# Antibody Fv variants against bacterial 6-carboxy-5,6,7,8-tetrahydropterin synthase

Target sequence: MGVYEVIVSSRFSARHGVALPGGVMEEPHEHVWVITASFRADELDENGFVIDFTKVQKALNEIVAELEGNDLNKLLANQNGSATAECLAEYLAGKLSQRVGRDVYYVRVSEAPGCSAAFYPTGEGT

Starting Fv, numbered sequentially along each chain: VH: EVQLQQSGPELVKPGASVKISCKASGYNFTDSDINWMKQSPEKSLEWIGEIDADDGEITDNQKFKAKATLTVDKSSSTAYMQLKSLTSEDSAVYYCARSDEGYWGQGTSVTVSS VL: DIVLTQSPASLAVSLGQRATISCRASESVKGKSINFVQWYQQKPGQPPKVLIYAGSMLQSGVPARFSGSGSGTDFSLNIHPVEEDDIAMYFCQQSKKKPWTFGGGTKLEIK

Modelled complex:
Amino acid sequence: MGVYEVIVSSRFSARHGVALPGGVMEEPHEHVWVITASFRADELDENGFVIDFTKVQKALNEIVAELEGNDLNKLLANQNGSATAECLAEYLAGKLSQRVGRDVYYVRVSEAPGCSAAFYPTGEGT
Amino acid sequence: EVQLQQSGPELVKPGASVKISCKASGYNFTDSDINWMKQSPEKSLEWIGEIDADDGEITDNQKFKAKATLTVDKSSSTAYMQLKSLTSEDSAVYYCARSDEGYWGQGTSVTVSS
Amino acid sequence: DIVLTQSPASLAVSLGQRATISCRASESVKGKSINFVQWYQQKPGQPPKVLIYAGSMLQSGVPARFSGSGSGTDFSLNIHPVEEDDIAMYFCQQSKKKPWTFGGGTKLEIK
Repeated sequence: MGVYEVIVSSRFSARHGVALPGGVMEEPHEHVWVITASFRADELDENGFVIDFTKVQKALNEIVAELEGNDLNKLLANQNGSATAECLAEYLAGKLSQRVGRDVYYVRVSEAPGCSAAFYPTGEGT
Repeated sequence: EVQLQQSGPELVKPGASVKISCKASGYNFTDSDINWMKQSPEKSLEWIGEIDADDGEITDNQKFKAKATLTVDKSSSTAYMQLKSLTSEDSAVYYCARSDEGYWGQGTSVTVSS
Repeated sequence: DIVLTQSPASLAVSLGQRATISCRASESVKGKSINFVQWYQQKPGQPPKVLIYAGSMLQSGVPARFSGSGSGTDFSLNIHPVEEDDIAMYFCQQSKKKPWTFGGGTKLEIK
């Protein structure tokens, strides 16, 4: 039995810093963040879609625009974690799911080529 | 900074129509839907509908389908809601909000008096 | 339409104590794992401000003394410790099924 998947992506520039050894917070520095989001379905809808990825893309772009040019440590200061890629992935998964009214399968966040963190709201990789 | 600026208060007679404006700034207007809500003094918030700011596609609450007409003007980054055949039950504060309820206009008070 | 029932309608809490507001949905507002419930704060003369989205996730810029919990049909907003700035109306909202609907609201006062 196959599974269909729709993937959208977006990017934004923002600053962050993480805790360094010795308890000192790193100076905030600029990154280009690449965001990838996935939706899955076992069956397509009446129009042959998993989800309308044009609407999903608009929603993702709106959400990342709220982050553009900001200091993520300050913007997300009310979170218990630092502004890590893992924390950002979880934040975006909740936001995007709420915005489109349907669970994402995952959100993946990359701050450097070849390095990414992902959050799976269902807790499974299927 | 994202802002949604609504038109000012309206005092109107029963049977009249009113058109409320919602001017967006600080973001790309066509990237988001605009939602409209009604809040009367004795009632909770009610969702009226949403309009895609790019193509004008509307999803509305059936309760308001005959009452409210939603439009957008992309060139001025402005969404509009027209309320027609007003009665005292339409007296409320009306809000526009960007798709995720994160950015709301300041509200427009509509008072229908006999 | 999904009906959201909030309780209590009014709540008086001492500074520094815990306020708990309940919201019950007439049918599940949970997807596979995400609860499609938001919580709003509304001060007099102002539009609502989102505090919690997706049932339990804090909106950016909202103090950690606000928290959301619950799943499926039963949800709570907790405020601890309560501060004077928290005097407001609070609403739950579901975004699982259109038309989107709101709870009747809860007025929080300091006693």

All structures and binding changes described here were predicted computationally, and none was measured.

## The first CDR loops

Variant 1 introduced VH D31T in CDR-H1, where Asp31 only grazed the target's Lys58 and Glu62. The mutation was predicted to be deleterious relative to the starting design. The complex could not be modelled reliably, and the aspartate's marginal contacts did not explain why.

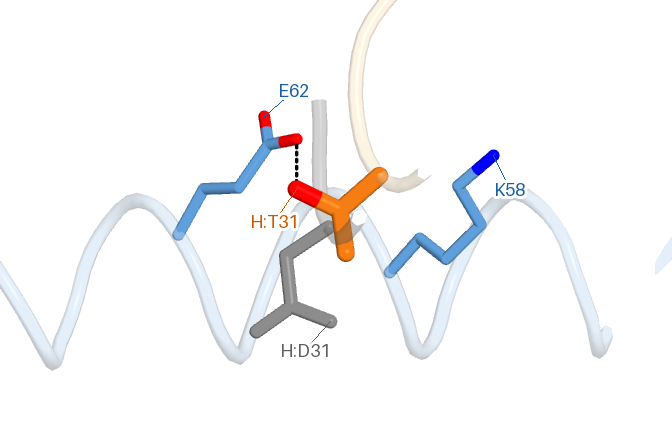
VH D31T is shown with target Lys58 and Glu62, with the old side chain gray, the new one orange and target residues blue, as in all close-ups. The close-ups each come from a single predicted structure, whose polar contacts are dashed; only those that persist from model to model count as bonds in the text.

Variant 2 carried VL K32N in CDR-L1, replacing a lysine whose backbone hydrogen-bonded to target Asp103. Computed binding went down, and the starting design remained the reference. The binding mode was again uncertain. Since asparagine could in principle make the same backbone bond, the cause was unclear.

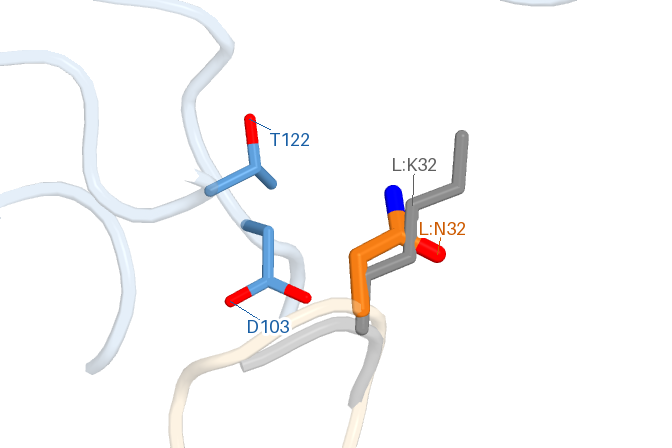
VL K32N is shown with target Asp103 and Thr122.

## The VL framework and the helical face

Variant 3 made the framework mutation VL Y53F. Tyr53 lay against the target's helical residues Tyr91, Gly94, Lys95 and Gln98, and hydrogen-bonded to the Tyr91 backbone. Predicted affinity increased greatly, making this the new reference. Phe53 gave up the hydrogen bond but kept the ring contacts. Nearby, VL Ala54 gained contacts with Gly94 and Gln98, and VL Ser60 with Leu75, while VL Gln59 lost a backbone bond to Asn78. The hydroxyl may have cost more to bury than it repaid, or kept the neighboring loop from settling against the target.

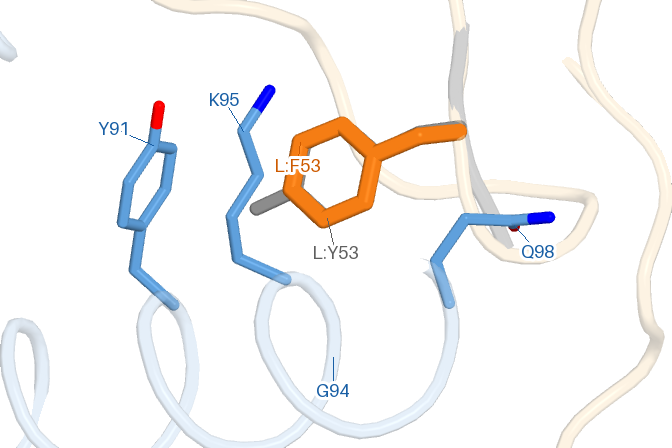
VL Y53F is shown with target Tyr91, Gly94, Lys95 and Gln98.

Variant 4 combined VH S32G, at a CDR-H1 serine hydrogen-bonded to target Glu62, with VL F53Y, at the ring on the helix. The modelled interface deteriorated sharply. Gly32 hardly reached Glu62. Tyr53 recovered its bond to Tyr91, but both it and VL Ala54 lost touch with Gln98. Given variant 3, the restored hydroxyl probably accounted for much of the decline.

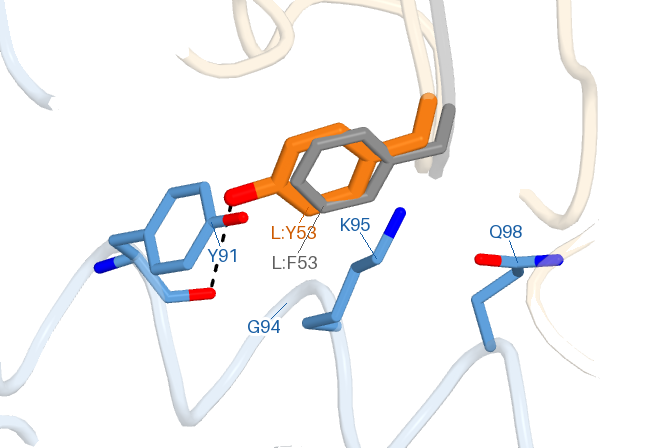
VL F53Y is shown with target Tyr91, Gly94, Lys95 and Gln98.

## CDR-H3, CDR-L1 and the loop around target Asp103

Variant 5 paired VH S99Q with VL K32Y. Ser99, in CDR-H3, hydrogen-bonded to target Glu62, while Lys32 touched Asp103 and bonded to it through the backbone. The calculation disfavored the pair. Tyr32 kept those interactions and added contact with Thr122, but Gln99 found no stable partner, and the salt bridge from VH Asp52 to Lys58 disappeared. Glutamine may have been too long to reproduce the serine's bond, although neither mutation was tested alone.

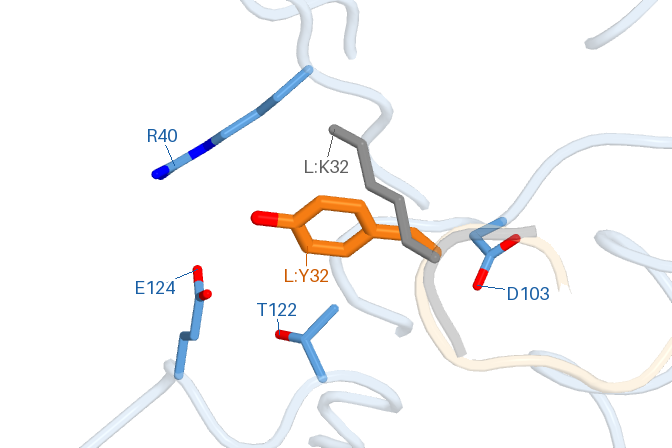
VL K32Y is shown with target Arg40, Asp103, Thr122 and Glu124.

Variant 6 introduced VL K32E, F36Y and Q59H. Lys32 adjoined target Asp103, Phe36 in CDR-L1 covered Ser97, Gln98 and the Gly101–Asp103 loop, and Gln59 in CDR-L2 hydrogen-bonded to Lys95. Computed binding went up, and all three mutations entered the reference. Tyr36 added hydrogen bonds to the backbone of Arg102 and to Asp103. His59 preserved the Lys95 bond, and Glu32 kept its backbone bond despite placing like charges together. The tyrosine hydroxyl, well supplied with polar partners, was the most plausible source of the gain.

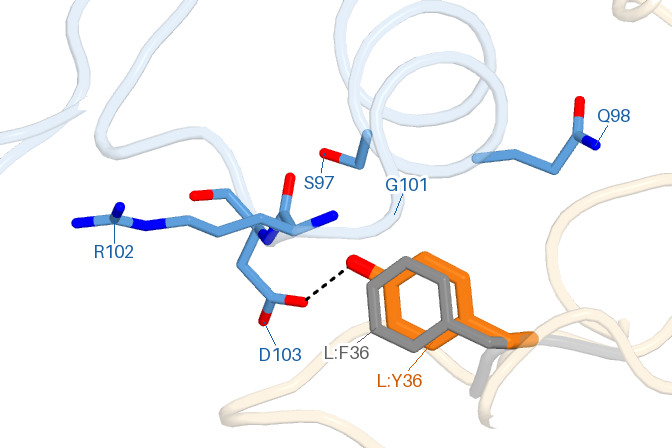
VL F36Y is shown with target Ser97, Gln98, Gly101, Arg102 and Asp103.

## CDR-L2 and its surroundings

Variant 7 carried VL E32D, at the glutamate beside target Asp103, and VL F53W, at the ring contacting Tyr91, Gly94 and Lys95. Predicted affinity decreased. Trp53 extended to Gln98, and Asp32 pressed against the like-charged Asp103. VH Asp100 gained a salt bridge to Arg99, while VH Asp54 lost one to Lys58. The bulkier ring may have shifted the Fv, or the shorter acid may have increased repulsion.

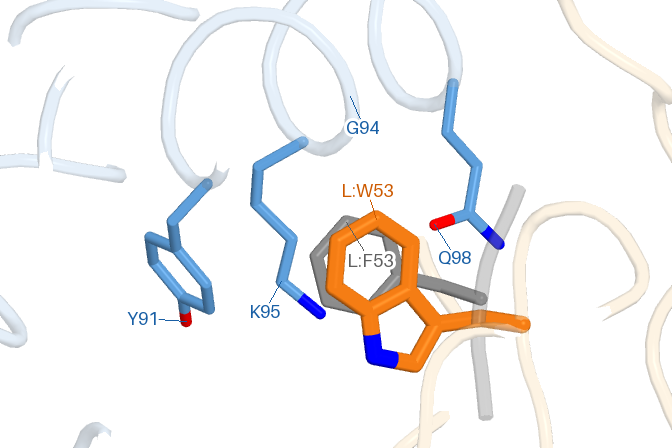
VL F53W is shown with target Tyr91, Gly94, Lys95 and Gln98.

Variant 8 joined VL F53Y, at the same ring, to VL M57R, at a CDR-L2 methionine resting on target Glu90 and Tyr91. This combination was predicted to be deleterious. Arg57 touched Gly94 and hydrogen-bonded to the Glu90 backbone without forming a salt bridge. Tyr53 reached Gln98 but made no hydrogen bond to the target, and VL Gly61 lost its backbone bond to Leu75. An unpaired hydroxyl would fit the earlier results at this position, leaving the arginine's contribution unresolved.

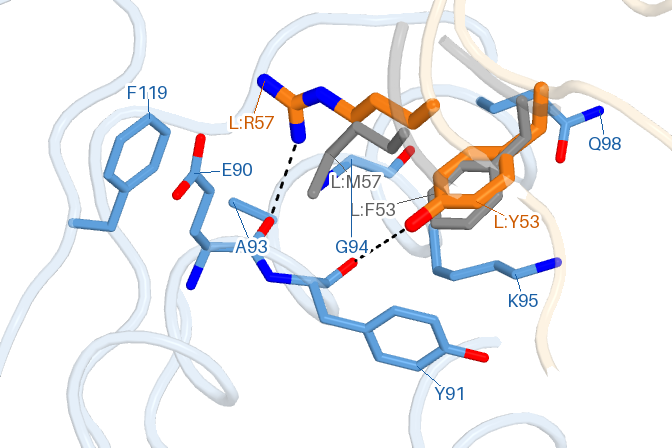
VL F53Y and M57R are shown with target Glu90, Tyr91, Ala93, Gly94, Lys95, Gln98 and Phe119.

Variant 9 combined VH G102E and Y103K with VL M57L and S60A. In CDR-H3, Gly102 had no persistent target contact and Tyr103 lay against Glu66. In CDR-L2, Met57 touched Glu90 and Tyr91, while Ser60 touched Leu75 and bonded to Tyr91 through its backbone. The modelled interface improved, and this became the reference. Glu102 formed a salt bridge with Lys95, as did VH Asp100 with Arg99, whereas Lys103 made no lasting contact. Leu57 retained only Glu90. Ala60 kept the serine's interactions and also nestled against Tyr91. A methyl group plausibly suited this nonpolar patch, but the gain could not be assigned to one mutation.

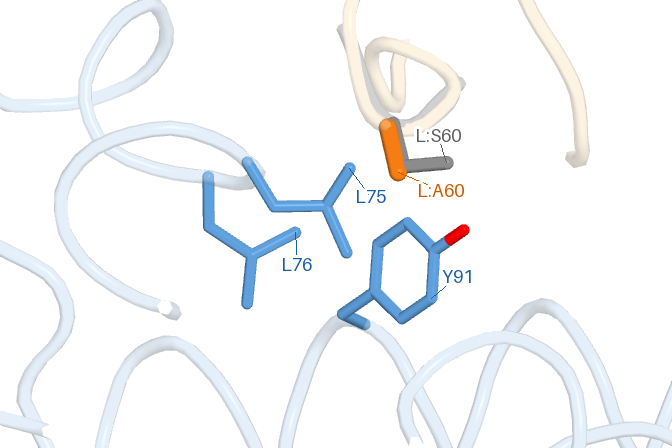
VL S60A is shown with target Leu75, Leu76 and Tyr91.

Variant 10 introduced VL Y36V and L58F. Tyr36 covered target Ser97 and Gln98 and hydrogen-bonded to the adjoining loop, while Leu58 touched Asn78 and made a backbone bond to Gln79. The calculation strongly disfavored the pair and yielded no dependable complex. Valine lacks both the ring and the hydroxyl, making their loss a likely cause, though the larger Phe58 may also have fitted poorly.

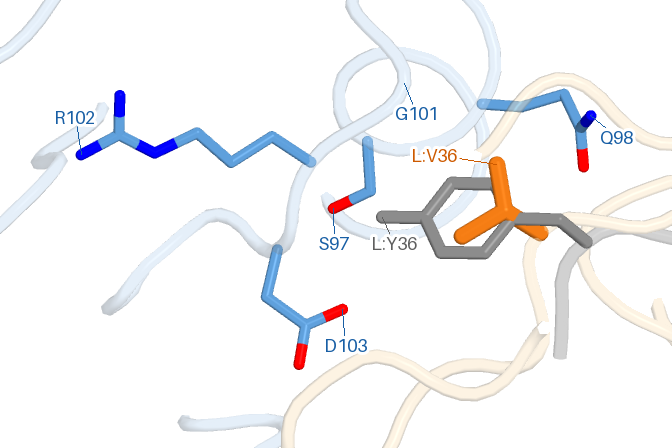
VL Y36V is shown with target Ser97, Gln98, Gly101, Arg102 and Asp103.

## The VH loops and the VL aromatic residues

Variant 11 paired VH S32G, at the serine bonded to target Glu62, with VH E101L, at a CDR-H3 glutamate with no consistent target contact. Predicted affinity increased, and both were carried into the reference. Gly32 only brushed Glu62 and Arg99, and Leu101 remained unengaged. However, VH Asp31 gained a backbone bond to Arg99, VH Asp33 replaced VH Asp100 as that arginine's salt-bridge partner, and VH Asp55 paired with Lys55. The benefit therefore seemed indirect, perhaps because glycine let CDR-H1 adjust or because a negative charge was removed near an acidic surface.

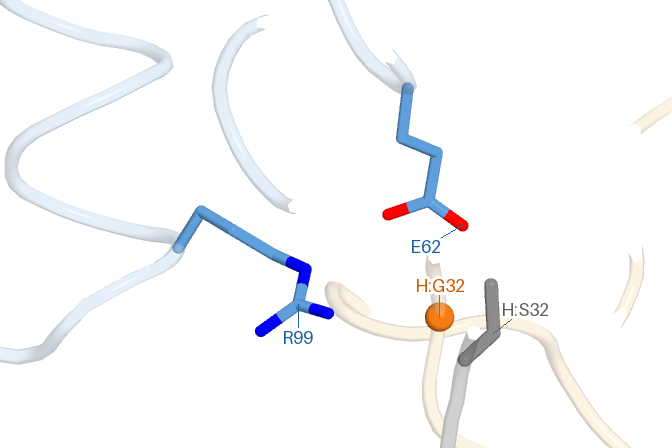
VH S32G is shown with target Glu62 and Arg99.

Variant 12 carried VH D31S with VL E32K, Y36F and A60S. Asp31 and Glu32 made backbone bonds to target Arg99 and Asp103, respectively, Tyr36 bonded to Arg102 and Asp103, and Ala60 lay against Leu75 and Tyr91. Computed binding went down. Ser31 added a hydrogen bond to Glu62, and Lys32 removed the like-charge pairing. However, Phe36 lost the loop hydrogen bonds, Ser60 lost Tyr91, and the bridge from VH Asp33 to Arg99 broke. These losses apparently outweighed the gains.

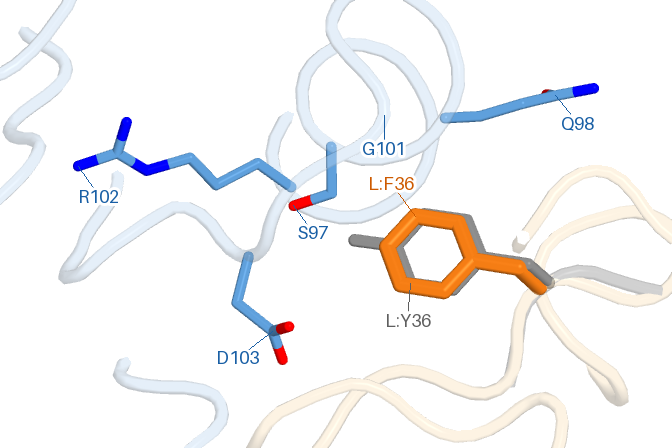
VL Y36F is shown with target Ser97, Gln98, Gly101, Arg102 and Asp103.

Variant 13 tested VH E102S alone. In the current reference, Glu102 sat near the like-charged target Glu62 and no longer bridged to Lys95. The mutation was predicted to be neutral and was not retained. Ser102 only skirted Glu66 and Lys95, while VH Asp100 gained a salt bridge to Lys95 but approached Glu66. These electrostatic changes may have cancelled, and the glutamate appeared dispensable.

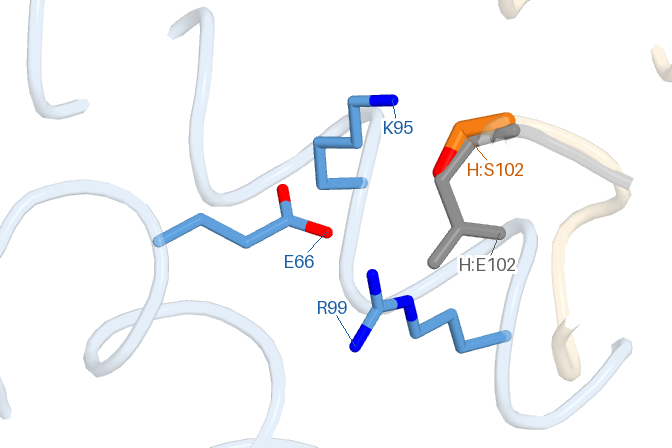
VH E102S is shown with target Glu66, Lys95 and Arg99.

Variant 14 combined VL Y36F, F53Y, H59N and A60S. Tyr36 bonded to the target's Arg102 and Asp103, Phe53 lay on the helix around Gly94, His59 bonded to Lys95, and Ala60 touched Leu75 and Tyr91. The modelled interface deteriorated. Asn59 kept the Lys95 bond, and both Tyr53 and Ser60 hydrogen-bonded to Tyr91, but Phe36 retained only its contacts with Gln98 and Gly101. The result was consistent with a hydroxyl being useful at VL position 36 and costly at 53.

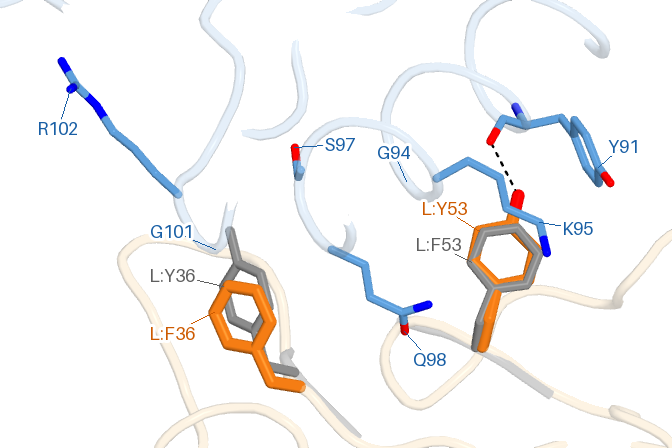
VL Y36F and F53Y are shown with target Tyr91, Gly94, Lys95, Ser97, Gln98, Gly101 and Arg102.

## The complete interface

Variant 11 was the best design overall, with a confidently modelled interface and far higher predicted affinity than the starting Fv. It carried VH S32G, E101L, G102E and Y103K, and VL K32E, F36Y, Y53F, M57L, Q59H and S60A.

Its sequence was: VH: EVQLQQSGPELVKPGASVKISCKASGYNFTDGDINWMKQSPEKSLEWIGEIDADDGEITDNQKFKAKATLTVDKSSSTAYMQLKSLTSEDSAVYYCARSDLEKWGQGTSVTVSS VL: DIVLTQSPASLAVSLGQRATISCRASESVKGESINYVQWYQQKPGQPPKVLIFAGSLLHAGVPARFSGSGSGTDFSLNIHPVEEDDIAMYFCQQSKKKPWTFGGGTKLEIK

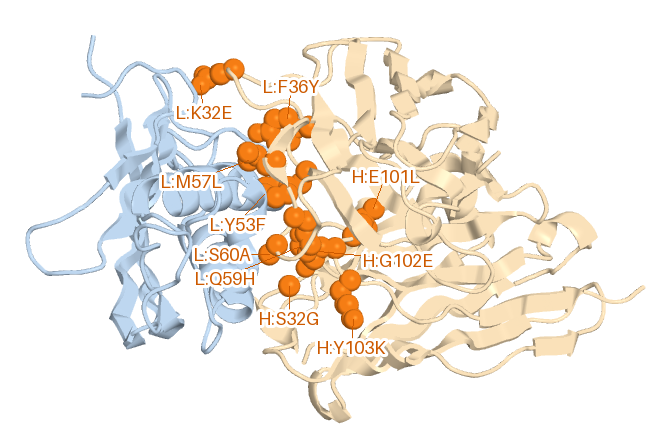
The whole final complex is shown with the target pale blue, the binder pale orange and side chains that differ from the start as orange spheres.

The predictions most clearly favored phenylalanine at VL 53, lying against target Tyr91, Gly94 and Lys95. With less certainty, since these were changed only in combinations, they favored tyrosine at VL 36 to hydrogen-bond to the Arg102–Asp103 loop, and alanine at VL 60 against Leu75 and Tyr91. Backbone bonds from VL 32–34 to Asp103 and a polar residue at VL 59 facing Lys95 supported this surface.

On VH, the preferred design set Asp52, Asp54, Asp55 and Glu57 against target Lys55 and Lys58, Asp33 against Arg99, and Arg98 against Glu62 and Glu66, with a short polar Ser99 reaching Glu62 and Arg99.

The calculations argued against threonine at VH 31 and asparagine at VL 32, for unexplained reasons, and against every variant that put tyrosine or tryptophan at VL 53 or removed VL Tyr36. An added hydrogen bond did not by itself raise predicted affinity, and the models favored a hydroxyl facing the target's polar loop but a plain ring on its helix.